User: The target is bacterial serine acetyltransferase: MSTKYGINLGNGSNIGRGIYLGHAYGINVNPKASLGENCNLHKGCTVGQENRGARKGAPTLGDRVWVGSGAVVVGSIVVGDDVMIAPNAFVNHDVPSHSIVIGNPCKVIHREDATAGYVENCINESSGLREISL

My starting binder is this nanobody: QVQLVESGGGLVQAGGSLRLSCAASGSTSSIAYMGWYRQAPGKERELVAAIIIAFGIPYYADSVKGRFTISRDNAKNTVYLQMNSLKPEDTAVYYCAAEDAREAYLYWGQGTQVTVSS

Predicted structure:
């Protein structure tokens, strides 16, 4: 868990290597959420639990998921790999790999390489992506 | 350390057109997303149109699709909102926003008023 103020990575979250937490104030990740490798979480975003209904539970995010400032991803849903979730998007349903997600209510747009050039902290040397230091 | 300056707002009759501009300055090399939002009195700020900078992919809210066009000029770090067939319900303060991928932060402009009279 990051030692920065305002970051709440719940105990027991399954978070892959290469996570990037930029200006990380107000980032909340529910303990039951699962994030793959090279995910990027932006200021004020939430990966949260839904407590009732068919989507009760916390999300599973794949690899290379970029979660924009203030975006909300909630419930027992699956977000695939290579997904760019735009700032302030609200996501409460499954999102296929290779997607851009915009708005509230959100719309999902298919795009190969949706996170290319924006995902920080990549562990795959063949891709040419690198951790970006501020 | 991104600054956003909107321009192009004003008063226009219904059916008319306006073109809004948003010029980005400062540390702009890692901007991933630019969008136009609007807020009418007593209402929440809503997304109108956005563009994913790397791909040039536009998004439009249903209420403006077919009437508004977002575009960009990367040489000037500027995005535009061409607003055609304007309606009184488009009256609002329009805000430019930009998400910087490295700083992980959404920047906002000061807003520009658009007023559409009947």
């Amino acid at each position: 868990m990051s030692t920065k103020y305002g970051i709440n990575l719940g105990n027991g979250s399954n978070i892959g290597r290469g996570i990037y937490l930029g200006h990380a104030y107000g980032i909340n990740v529910n303990p039951k959420a699962s994030l793959g490798e090279n995910c990027n979480l932006h200021k004020g975003c939430t990966v949260g639990q839904e407590n009732r209904g068919a989507r009760k539970g916390a999300p599973t995010l794949g690899d290379r998921v970029w979660v924009g400032s203030g975006a909300v991803v909630v419930g027992s849903i699956v977000v695939g790999d290579d997904v760019m979730i735009a700032p302030n998007a609200f996501v409460n349903h499954d999102v296929p790999s290779h997607s851009i997600v915009i708005g509230n209510p959100c719309k999902v747009i298919h795009r190969e390489d949706a996170t290319a050039g924006y995902v920080e902290n990549c562990i795959n040397e063949s891709s040419g992506l690198r951790e970006i230091s501020l | 350390q991104v600054q956003l300056v909107e321009s192009g707002g004003g008063l226009v009759q219904a059916g008319g057109s306006l073109r809004l501009s948003c010029a980005a300055s400062g540390s702009t090399s890692s901007i991933a997303y630019m969008g136009w939002y609007r807020q009418a009195p007593g209402k929440e700020r809503e997304l109108v149109a956005a563009i994913i900078i790397a791909f040039g992919i536009p998004y439009y809210a249903d209420s403006v699709k077919g009437r508004f066009t977002i575009s960009r000029d990367n040489a000037k770090n500027t995005v535009y909102l061409q607003m055609n067939s304007l309606k009184p319900e488009d009256t609002a303060v329009y805000y430019c926003a930009a998400e910087d991928a490295r700083e992980a932060y959404l920047y906002w402009g000061q807003g520009t008023q658009v007023t559409v009279s009947s």

Where does it sit?

Advisor: Numbering each chain sequentially, without an antibody scheme, the binder's CDR2 lies over the target's strand residues Met84, Ile100, Ile102 and Lys107, and loop residues from Arg111 to Tyr118. CDR3 reaches target Tyr20, His42, Lys43 and Ser69, while CDR1 meets Trp66, Pro87 and Tyr118. All structures and effects here are model predictions, untested by experiment.

Replacements are always in the binder, and the residues they contact are the target's. Each variant is compared with the parent, the best design so far.

User: Ile31 grazes Tyr118, Ala101 rests on it, and Arg102's backbone hydrogen-bonds to Tyr20. Should I expect p.Ile31Val, p.Ala101Leu and p.Arg102Asp to boost binding?

Advisor: No, expect a steep decline. No reliable pose emerges, so contacts cannot show whether the added bulk, the charge reversal or something else is responsible.

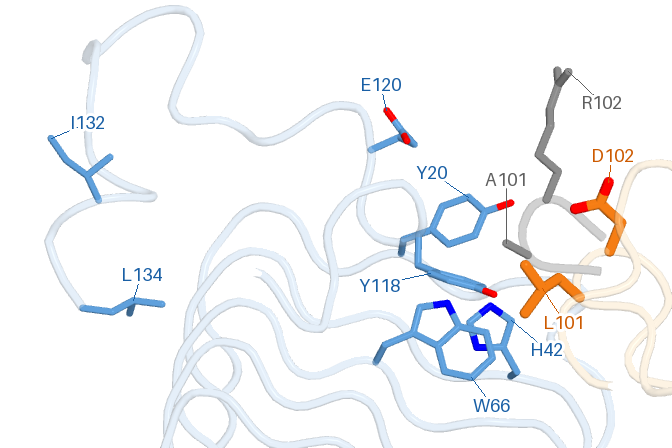
Replacements p.Ala101Leu and p.Arg102Asp near target Tyr20 and Tyr118, with old side chains gray, new ones orange and target residues blue. Each close-up shows one of several predicted models, with close polar atoms joined by dashes; the text counts only contacts that most of the models share.

User: Ala32 sits against Trp66 and Tyr118, Asp100 brushes His42, and Leu106 leans on Pro87. Could p.Ala32Val, p.Asp100Gly and p.Leu106Ala boost binding?

Advisor: No, they likely reduce it. Val32 additionally reaches Met84, but Ala106 loses Pro87, and binder Glu103 loses its backbone bond to His23. A shorter side chain and a flexible glycine may loosen CDR3.

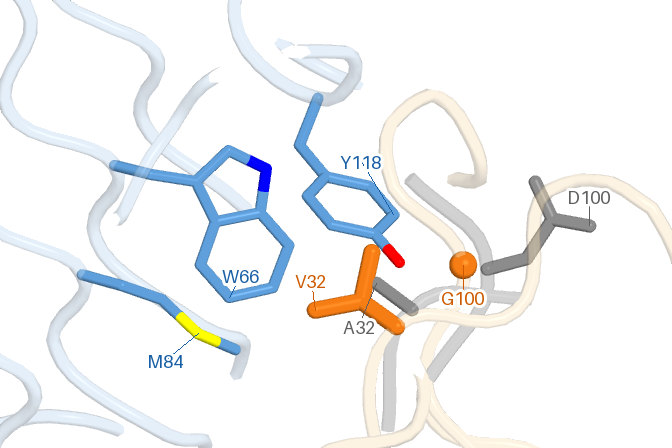
Replacements p.Ala32Val and p.Asp100Gly, with target Trp66, Met84 and Tyr118.

User: Glu99 hydrogen-bonds to His42 and Ser69, Ala101 touches Tyr118, and Leu106 touches Pro87. Do p.Glu99Asp, p.Ala101Pro and p.Leu106Arg make the binder stick better?

Advisor: No, predicted binding is much worse, with no dependable pose. Aspartate may be too short for glutamate's hydrogen bonds, though the proline or arginine could also disrupt the loop.

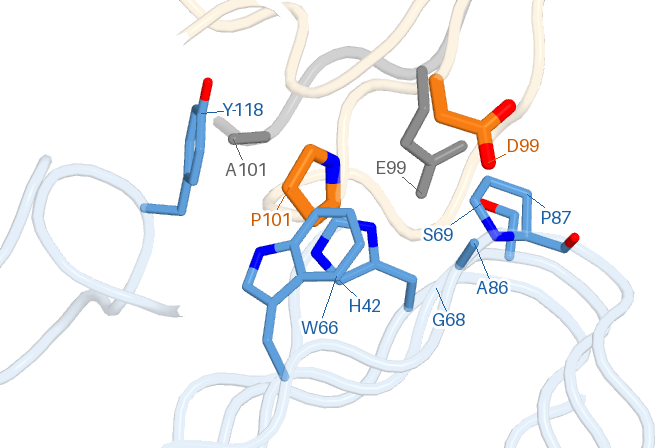
Replacements p.Glu99Asp and p.Ala101Pro laid onto the parent's pose, near target His42, Ser69 and Tyr118.

User: Tyr59 lies against Ile102 and Lys107, Glu103 bonds to His23 through its backbone, and Tyr105 rests on Lys43. Will the target be bound less tightly after p.Tyr59Asp, p.Glu103Asp and p.Tyr105Glu?

Advisor: Yes, less tightly, by prediction. Asp59 and Glu105 form salt bridges with Lys107 and Lys43, but the His23 bond goes and packing thins elsewhere. Exposed salt bridges often gain little over solvation, and may not repay those losses.

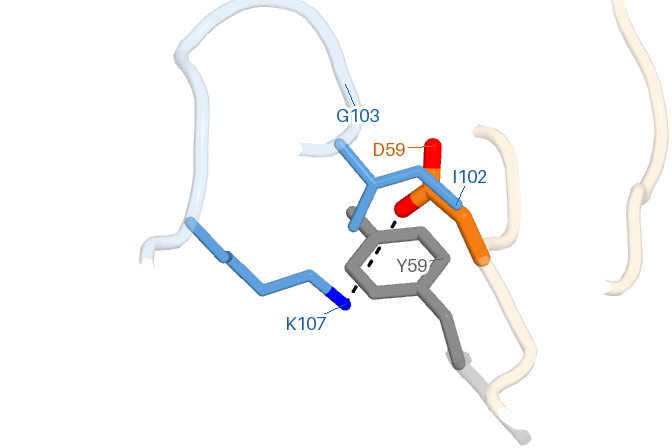
Replacement p.Tyr59Asp beside target Ile102 and Lys107.

User: Phe55 nestles among Ile100, Arg111 and Ala114, Ile57 touches Arg111, and Leu106 meets Pro87. Do p.Phe55Glu, p.Ile57Met and p.Leu106Gly weaken or strengthen the grip?

Advisor: They are predicted to weaken it greatly, leaving the pose uncertain. Glutamate may suit the partly hydrophobic niche poorly, and glycine leaves no side chain to cover Pro87.

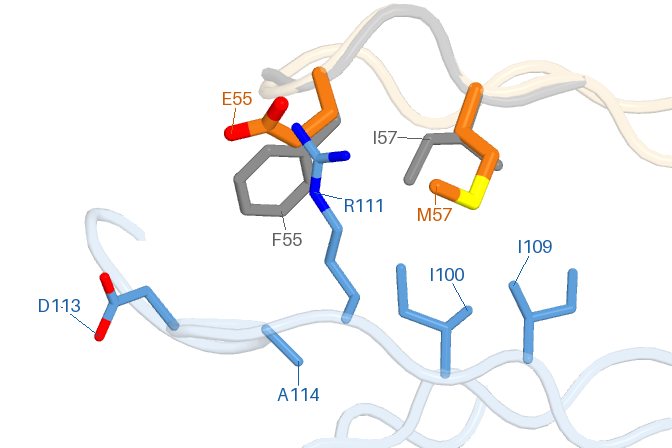
Replacements p.Phe55Glu and p.Ile57Met laid onto the parent's pose, near target Ile100, Arg111 and Ala114.

User: Phe55 touches Ile100, Tyr59 touches Ile102, and Tyr105 touches Lys43. Should I expect p.Phe55Leu, p.Tyr59Leu and p.Tyr105His to boost binding?

Advisor: No, expect a sharp drop, with no trustworthy pose. Leucine is hydrophobic but lacks a flat ring, so shape may matter at 55 or 59.

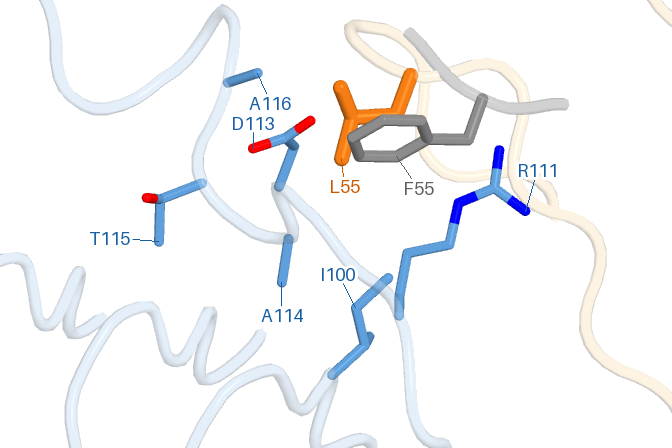
Replacement p.Phe55Leu near target Ile100, Arg111 and Ala114.

User: Ala32 contacts Trp66 and Tyr118, while Met34 has no lasting contact. Ala104 touches Gly22 and His42, and its backbone bonds to Lys43 and Ser69. Could p.Ala32Pro, p.Met34Val and p.Ala104Met boost binding?

Advisor: Yes, they likely do, and this variant becomes the parent. Met104 keeps the Lys43 bond and extends to Tyr20, Asn40 and Leu41, although its Ser69 bond and binder Arg102's bond to Tyr20 disappear. Pro32 retains alanine's contacts, and Val34 makes no steady ones. Methionine plausibly fills unused space and proline may stiffen CDR1, but their contributions cannot be separated.

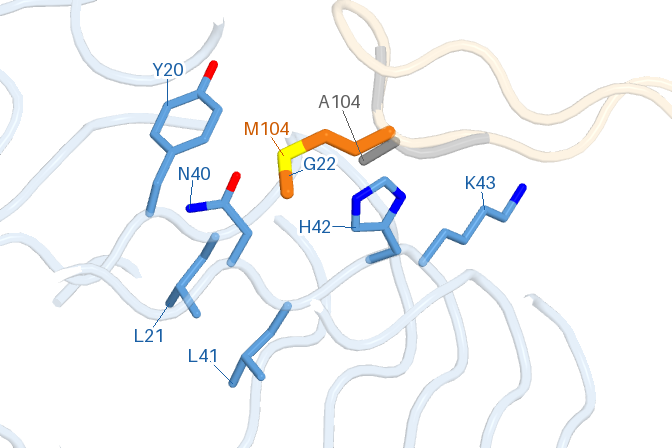
Replacement p.Ala104Met among target Tyr20, Gly22, Asn40, Leu41, His42 and Lys43.

User: Ile31 and Ile53 have no persistent contacts in this parent, and Tyr105 rests on Lys43. Do p.Ile31Met, p.Ile53Arg and p.Tyr105His make it stick better?

Advisor: No, modelled binding is far worse. Met31 stays clear, Arg53 reaches Tyr118 and His105 keeps Lys43, while binder Tyr37 loses a hydrogen bond to Asn88. These shifts hardly explain so large a fall.

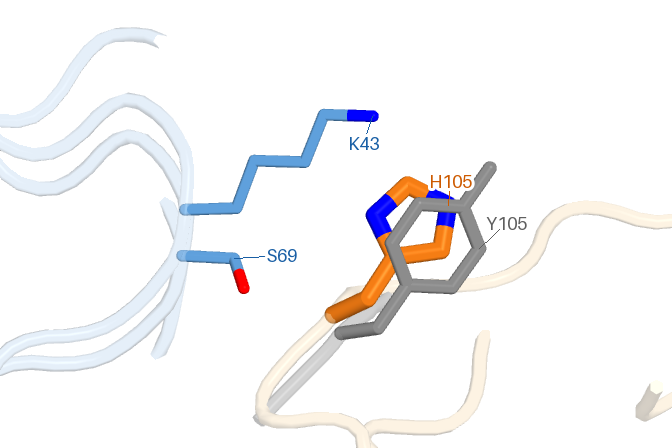
Replacement p.Tyr105His near target Lys43 and Ser69.

User: Pro32 meets Trp66 and Tyr118, Tyr59 covers Ile102, Gly103 and Lys107, and Met104 spans Tyr20 to His42. Will the target be bound less tightly after p.Pro32Leu, p.Tyr59Asp and p.Met104Val?

Advisor: Yes, much less tightly in the prediction, which settles on no clear pose. Short, branched valine probably lacks methionine's reach, while the other replacements remove two rings from the interface.

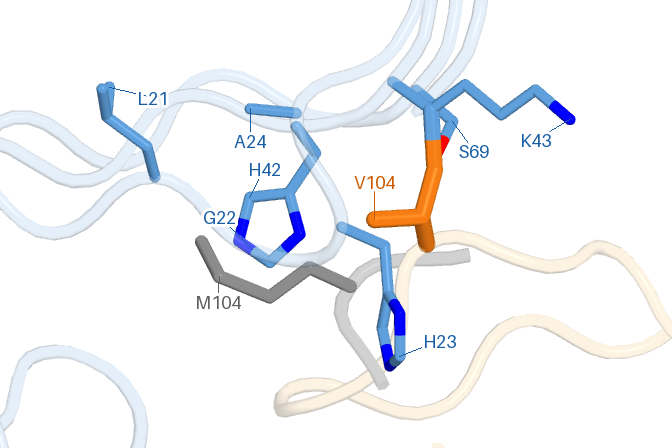
Replacement p.Met104Val near target Gly22, His42 and Lys43.

User: Ala54 touches Tyr118 and bonds to it through the backbone, Phe55 contacts Ile100, Arg111 and Ala114, and Tyr105 contacts Lys43. Do p.Ala54Ile, p.Phe55His and p.Tyr105Thr weaken or strengthen the grip?

Advisor: They are expected to strengthen it, and all three pass into the new parent. Ile54 gives up the backbone bond but covers both Gly117 and Tyr118. His55 preserves the ring's packing and adds a hydrogen bond to Ala114's backbone, while Thr105 still touches Lys43. A flat ring with a polar edge seems suited to that niche, though credit belongs to the combination.

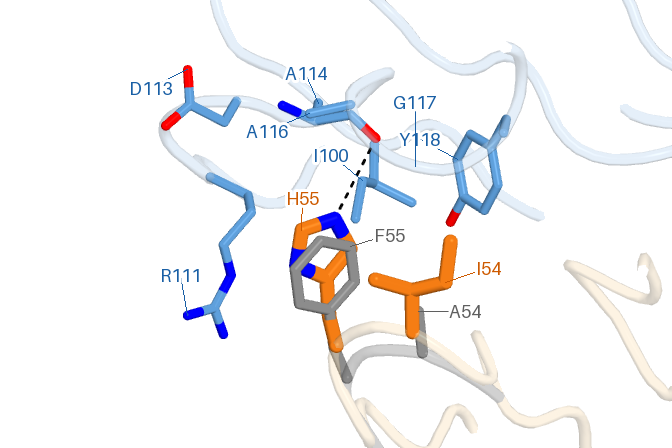
Replacements p.Phe55His and p.Ala54Ile near target Ile100, Arg111, Ala114, Gly117 and Tyr118.

User: Ile57 leans on Arg111, Asp100 skims His42, and Thr105 touches Lys43. Should I expect p.Ile57Glu, p.Asp100Tyr and p.Thr105Trp to boost binding?

Advisor: No, expect a decline. Glu57 forms a salt bridge with Arg111, but neither aromatic gains a partner. Binder Tyr37 loses Asn88 and Met104 loses Asn40, suggesting that the extra bulk shifts the fit.

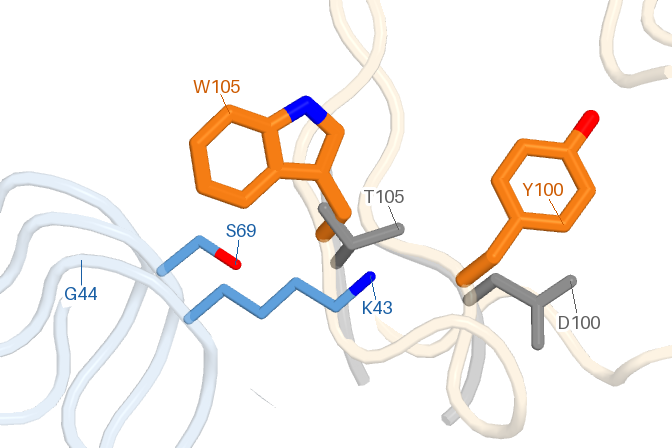
Replacements p.Thr105Trp and p.Asp100Tyr, with target Lys43, Gly44 and Ser69.

User: Tyr33 covers Ala86 and Pro87, Ile52 sits on Met84, Ile100 and Ile102, and Ala101 grazes His42 and Tyr118. Could p.Tyr33Asn, p.Ile52Met and p.Ala101Ser boost binding?

Advisor: No, they likely reduce it severely. Asn33 leaves its patch to hydrogen-bond with Tyr118, Met52 loses Ile100, and Ser101 holds no contact. The new bond probably cannot replace the lost hydrophobic packing.

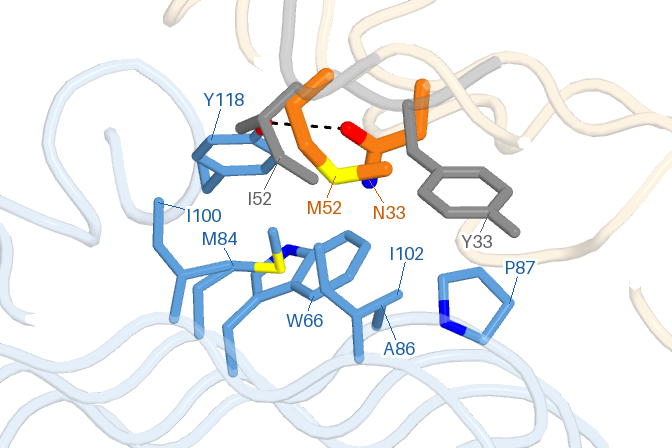
Replacements p.Ile52Met and p.Tyr33Asn near target Met84, Ala86, Pro87, Ile100 and Tyr118.

User: Tyr33 lies over Ala86 and Pro87, Ile57 meets Arg111, and Glu103 now has no steady partner. Do p.Tyr33Phe, p.Ile57Leu and p.Glu103Arg make it stick better?

Advisor: No, predicted binding stays roughly level, so the parent is kept. Phe33 makes the same contacts, suggesting the hydroxyl is dispensable. Leu57 moves to Ile100 and Ile109, Arg103 remains unengaged, and binder Met104 loses Gly22.

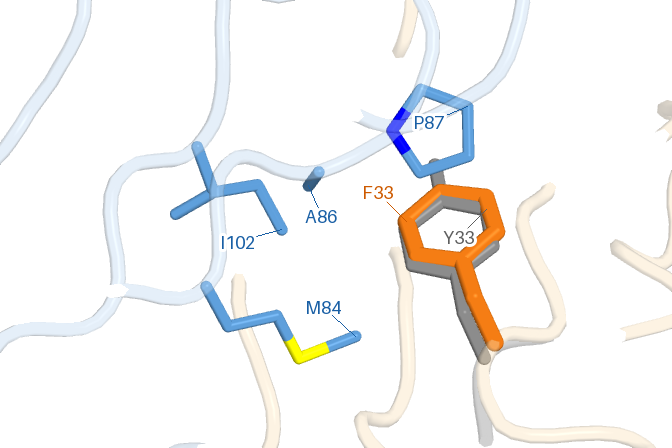
Replacement p.Tyr33Phe beside target Ala86 and Pro87.

User: Ser30 brushes Tyr118, Ile54 covers Gly117 and Tyr118, and Tyr59 rests on Ile102 and Lys107. Will the target be bound less tightly after p.Ser30Asn, p.Ile54Leu and p.Tyr59Arg?

Advisor: Yes, far less tightly, as modelled. Asn30 gains a hydrogen bond to Glu120, Leu54 to Tyr118, and Arg59 to Pro105's backbone, but binder Tyr60 loses its backbone bond to Lys107. Arginine's positive charge may sit badly beside that lysine.

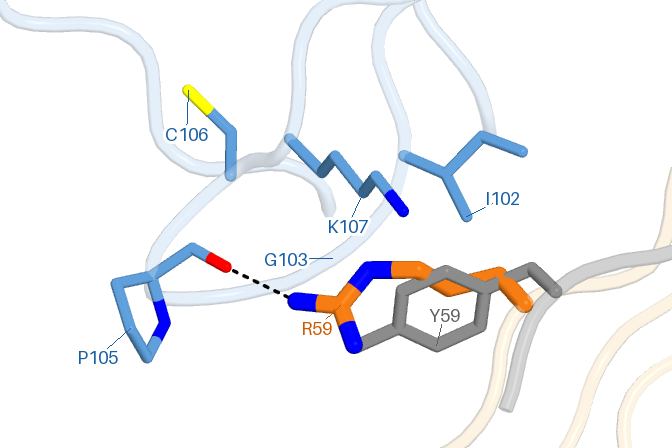
Replacement p.Tyr59Arg near target Ile102, Pro105 and Lys107.

User: Ile54 contacts Gly117 and Tyr118, Tyr59 contacts Ile102 and Lys107, and Leu106 touches Pro87, with a backbone bond to Ser69. Do p.Ile54Val, p.Tyr59Val and p.Leu106Phe weaken or strengthen the grip?

Advisor: They should weaken it substantially, the prediction says. Val54 keeps its partners and adds a backbone bond to Tyr118, but Val59 loses Lys107 and Phe106 loses the Ser69 bond. Binder Ile52 and Tyr37 also lose Ile102 and Asn88, respectively, suggesting a shifted interface.

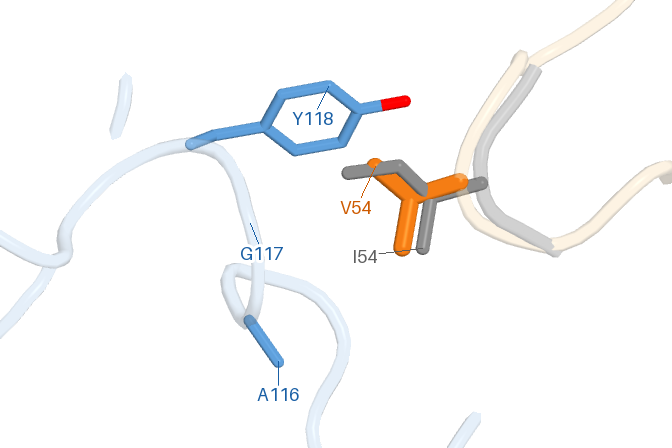
Replacement p.Ile54Val beside target Gly117 and Tyr118.

User: Ile57 touches Arg111, Tyr59 spans Ile102 and Lys107, and Leu106 engages Ser69 and Pro87. Should I expect p.Ile57Arg, p.Tyr59Leu and p.Leu106Ile to boost binding?

Advisor: No, expect a large decline, without a credible pose. Arg57 may repel Arg111, and Leu59 lacks tyrosine's broad face.

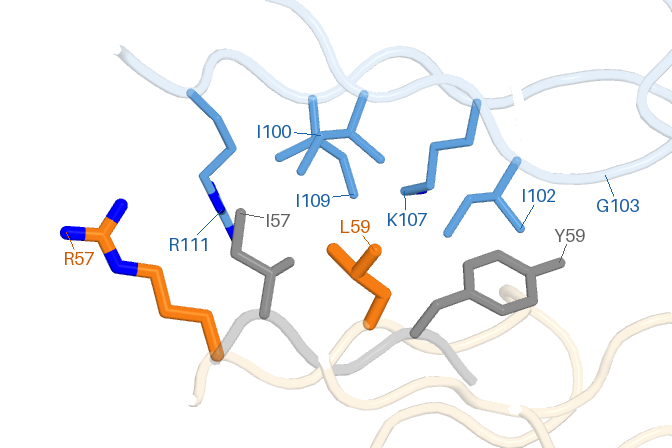
Replacements p.Tyr59Leu and p.Ile57Arg near target Ile102, Lys107 and Arg111.

User: Pro32 touches Tyr118, Ile54 covers Gly117 and Tyr118, and Tyr59 meets Ile102 and Lys107. Could p.Pro32Met, p.Ile54Ser and p.Tyr59Trp boost binding?

Advisor: No, they likely reduce it a great deal. Met32 adds Trp66 and Met84, Trp59 adds Gly103, and Ser54 trades packing for a hydrogen bond to Tyr118. Binder Tyr60 and Leu106 lose their backbone bonds to Lys107 and Ser69, so the larger side chains may push the binder out of register.

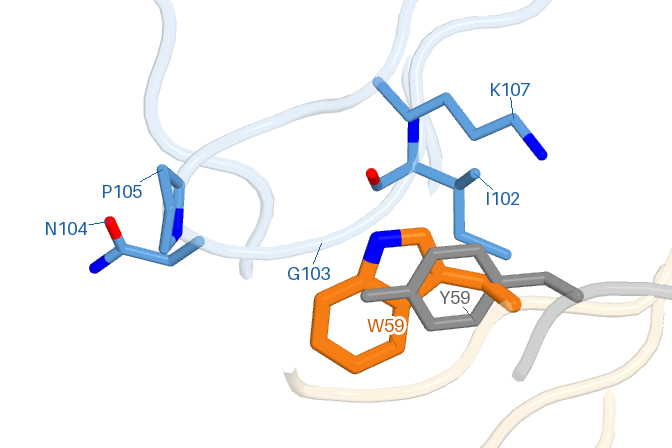
Replacement p.Tyr59Trp near target Ile102, Gly103 and Lys107.

User: Which design comes out best?

Advisor: The one combining p.Ala32Pro, p.Met34Val, p.Ala54Ile, p.Phe55His, p.Ala104Met and p.Tyr105Thr, confidently modelled and predicted to bind far better than the start: QVQLVESGGGLVQAGGSLRLSCAASGSTSSIPYVGWYRQAPGKERELVAAIIIIHGIPYYADSVKGRFTISRDNAKNTVYLQMNSLKPEDTAVYYCAAEDAREMTLYWGQGTQVTVSS

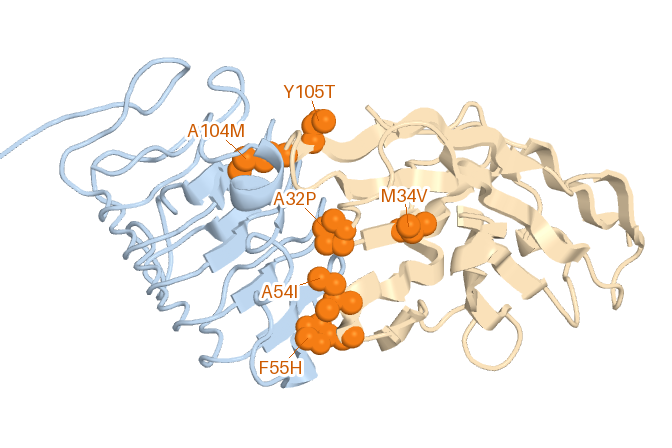
The whole final complex, with the target pale blue, the binder pale orange and side chains that differ from the start as orange spheres.

User: What does this target want from a binder?

Advisor: The predictions favor close hydrophobic packing supported by hydrogen bonds, though grouped replacements make each preference an inference. In CDR1, they favor compact Pro32 against Tyr118 and an aromatic ring at 33 over Ala86 and Pro87. In CDR2, they favor Ile52 on Met84, Ile100 and Ile102, Ile54 on Gly117 and Tyr118, His55 bonding to Ala114, and isoleucine or leucine at 57. Tyr59 belongs against Ile102 and Lys107, since every variant replacing it fares worse.

In CDR3, they favor Glu99 reaching His42 and Ser69, long, flexible Met104 between Tyr20 and His42, small Thr105 beside Lys43, and Leu106 on Pro87. The framework bonds from Tyr37 to Asn88 and Tyr60 to Lys107 also appear worth preserving.

They argue against swapping packing for salt bridges, placing arginine beside the target's Lys107 or Arg111, and adding bulky side chains at binder position 32 or tryptophan at 59 at the expense of existing hydrogen bonds.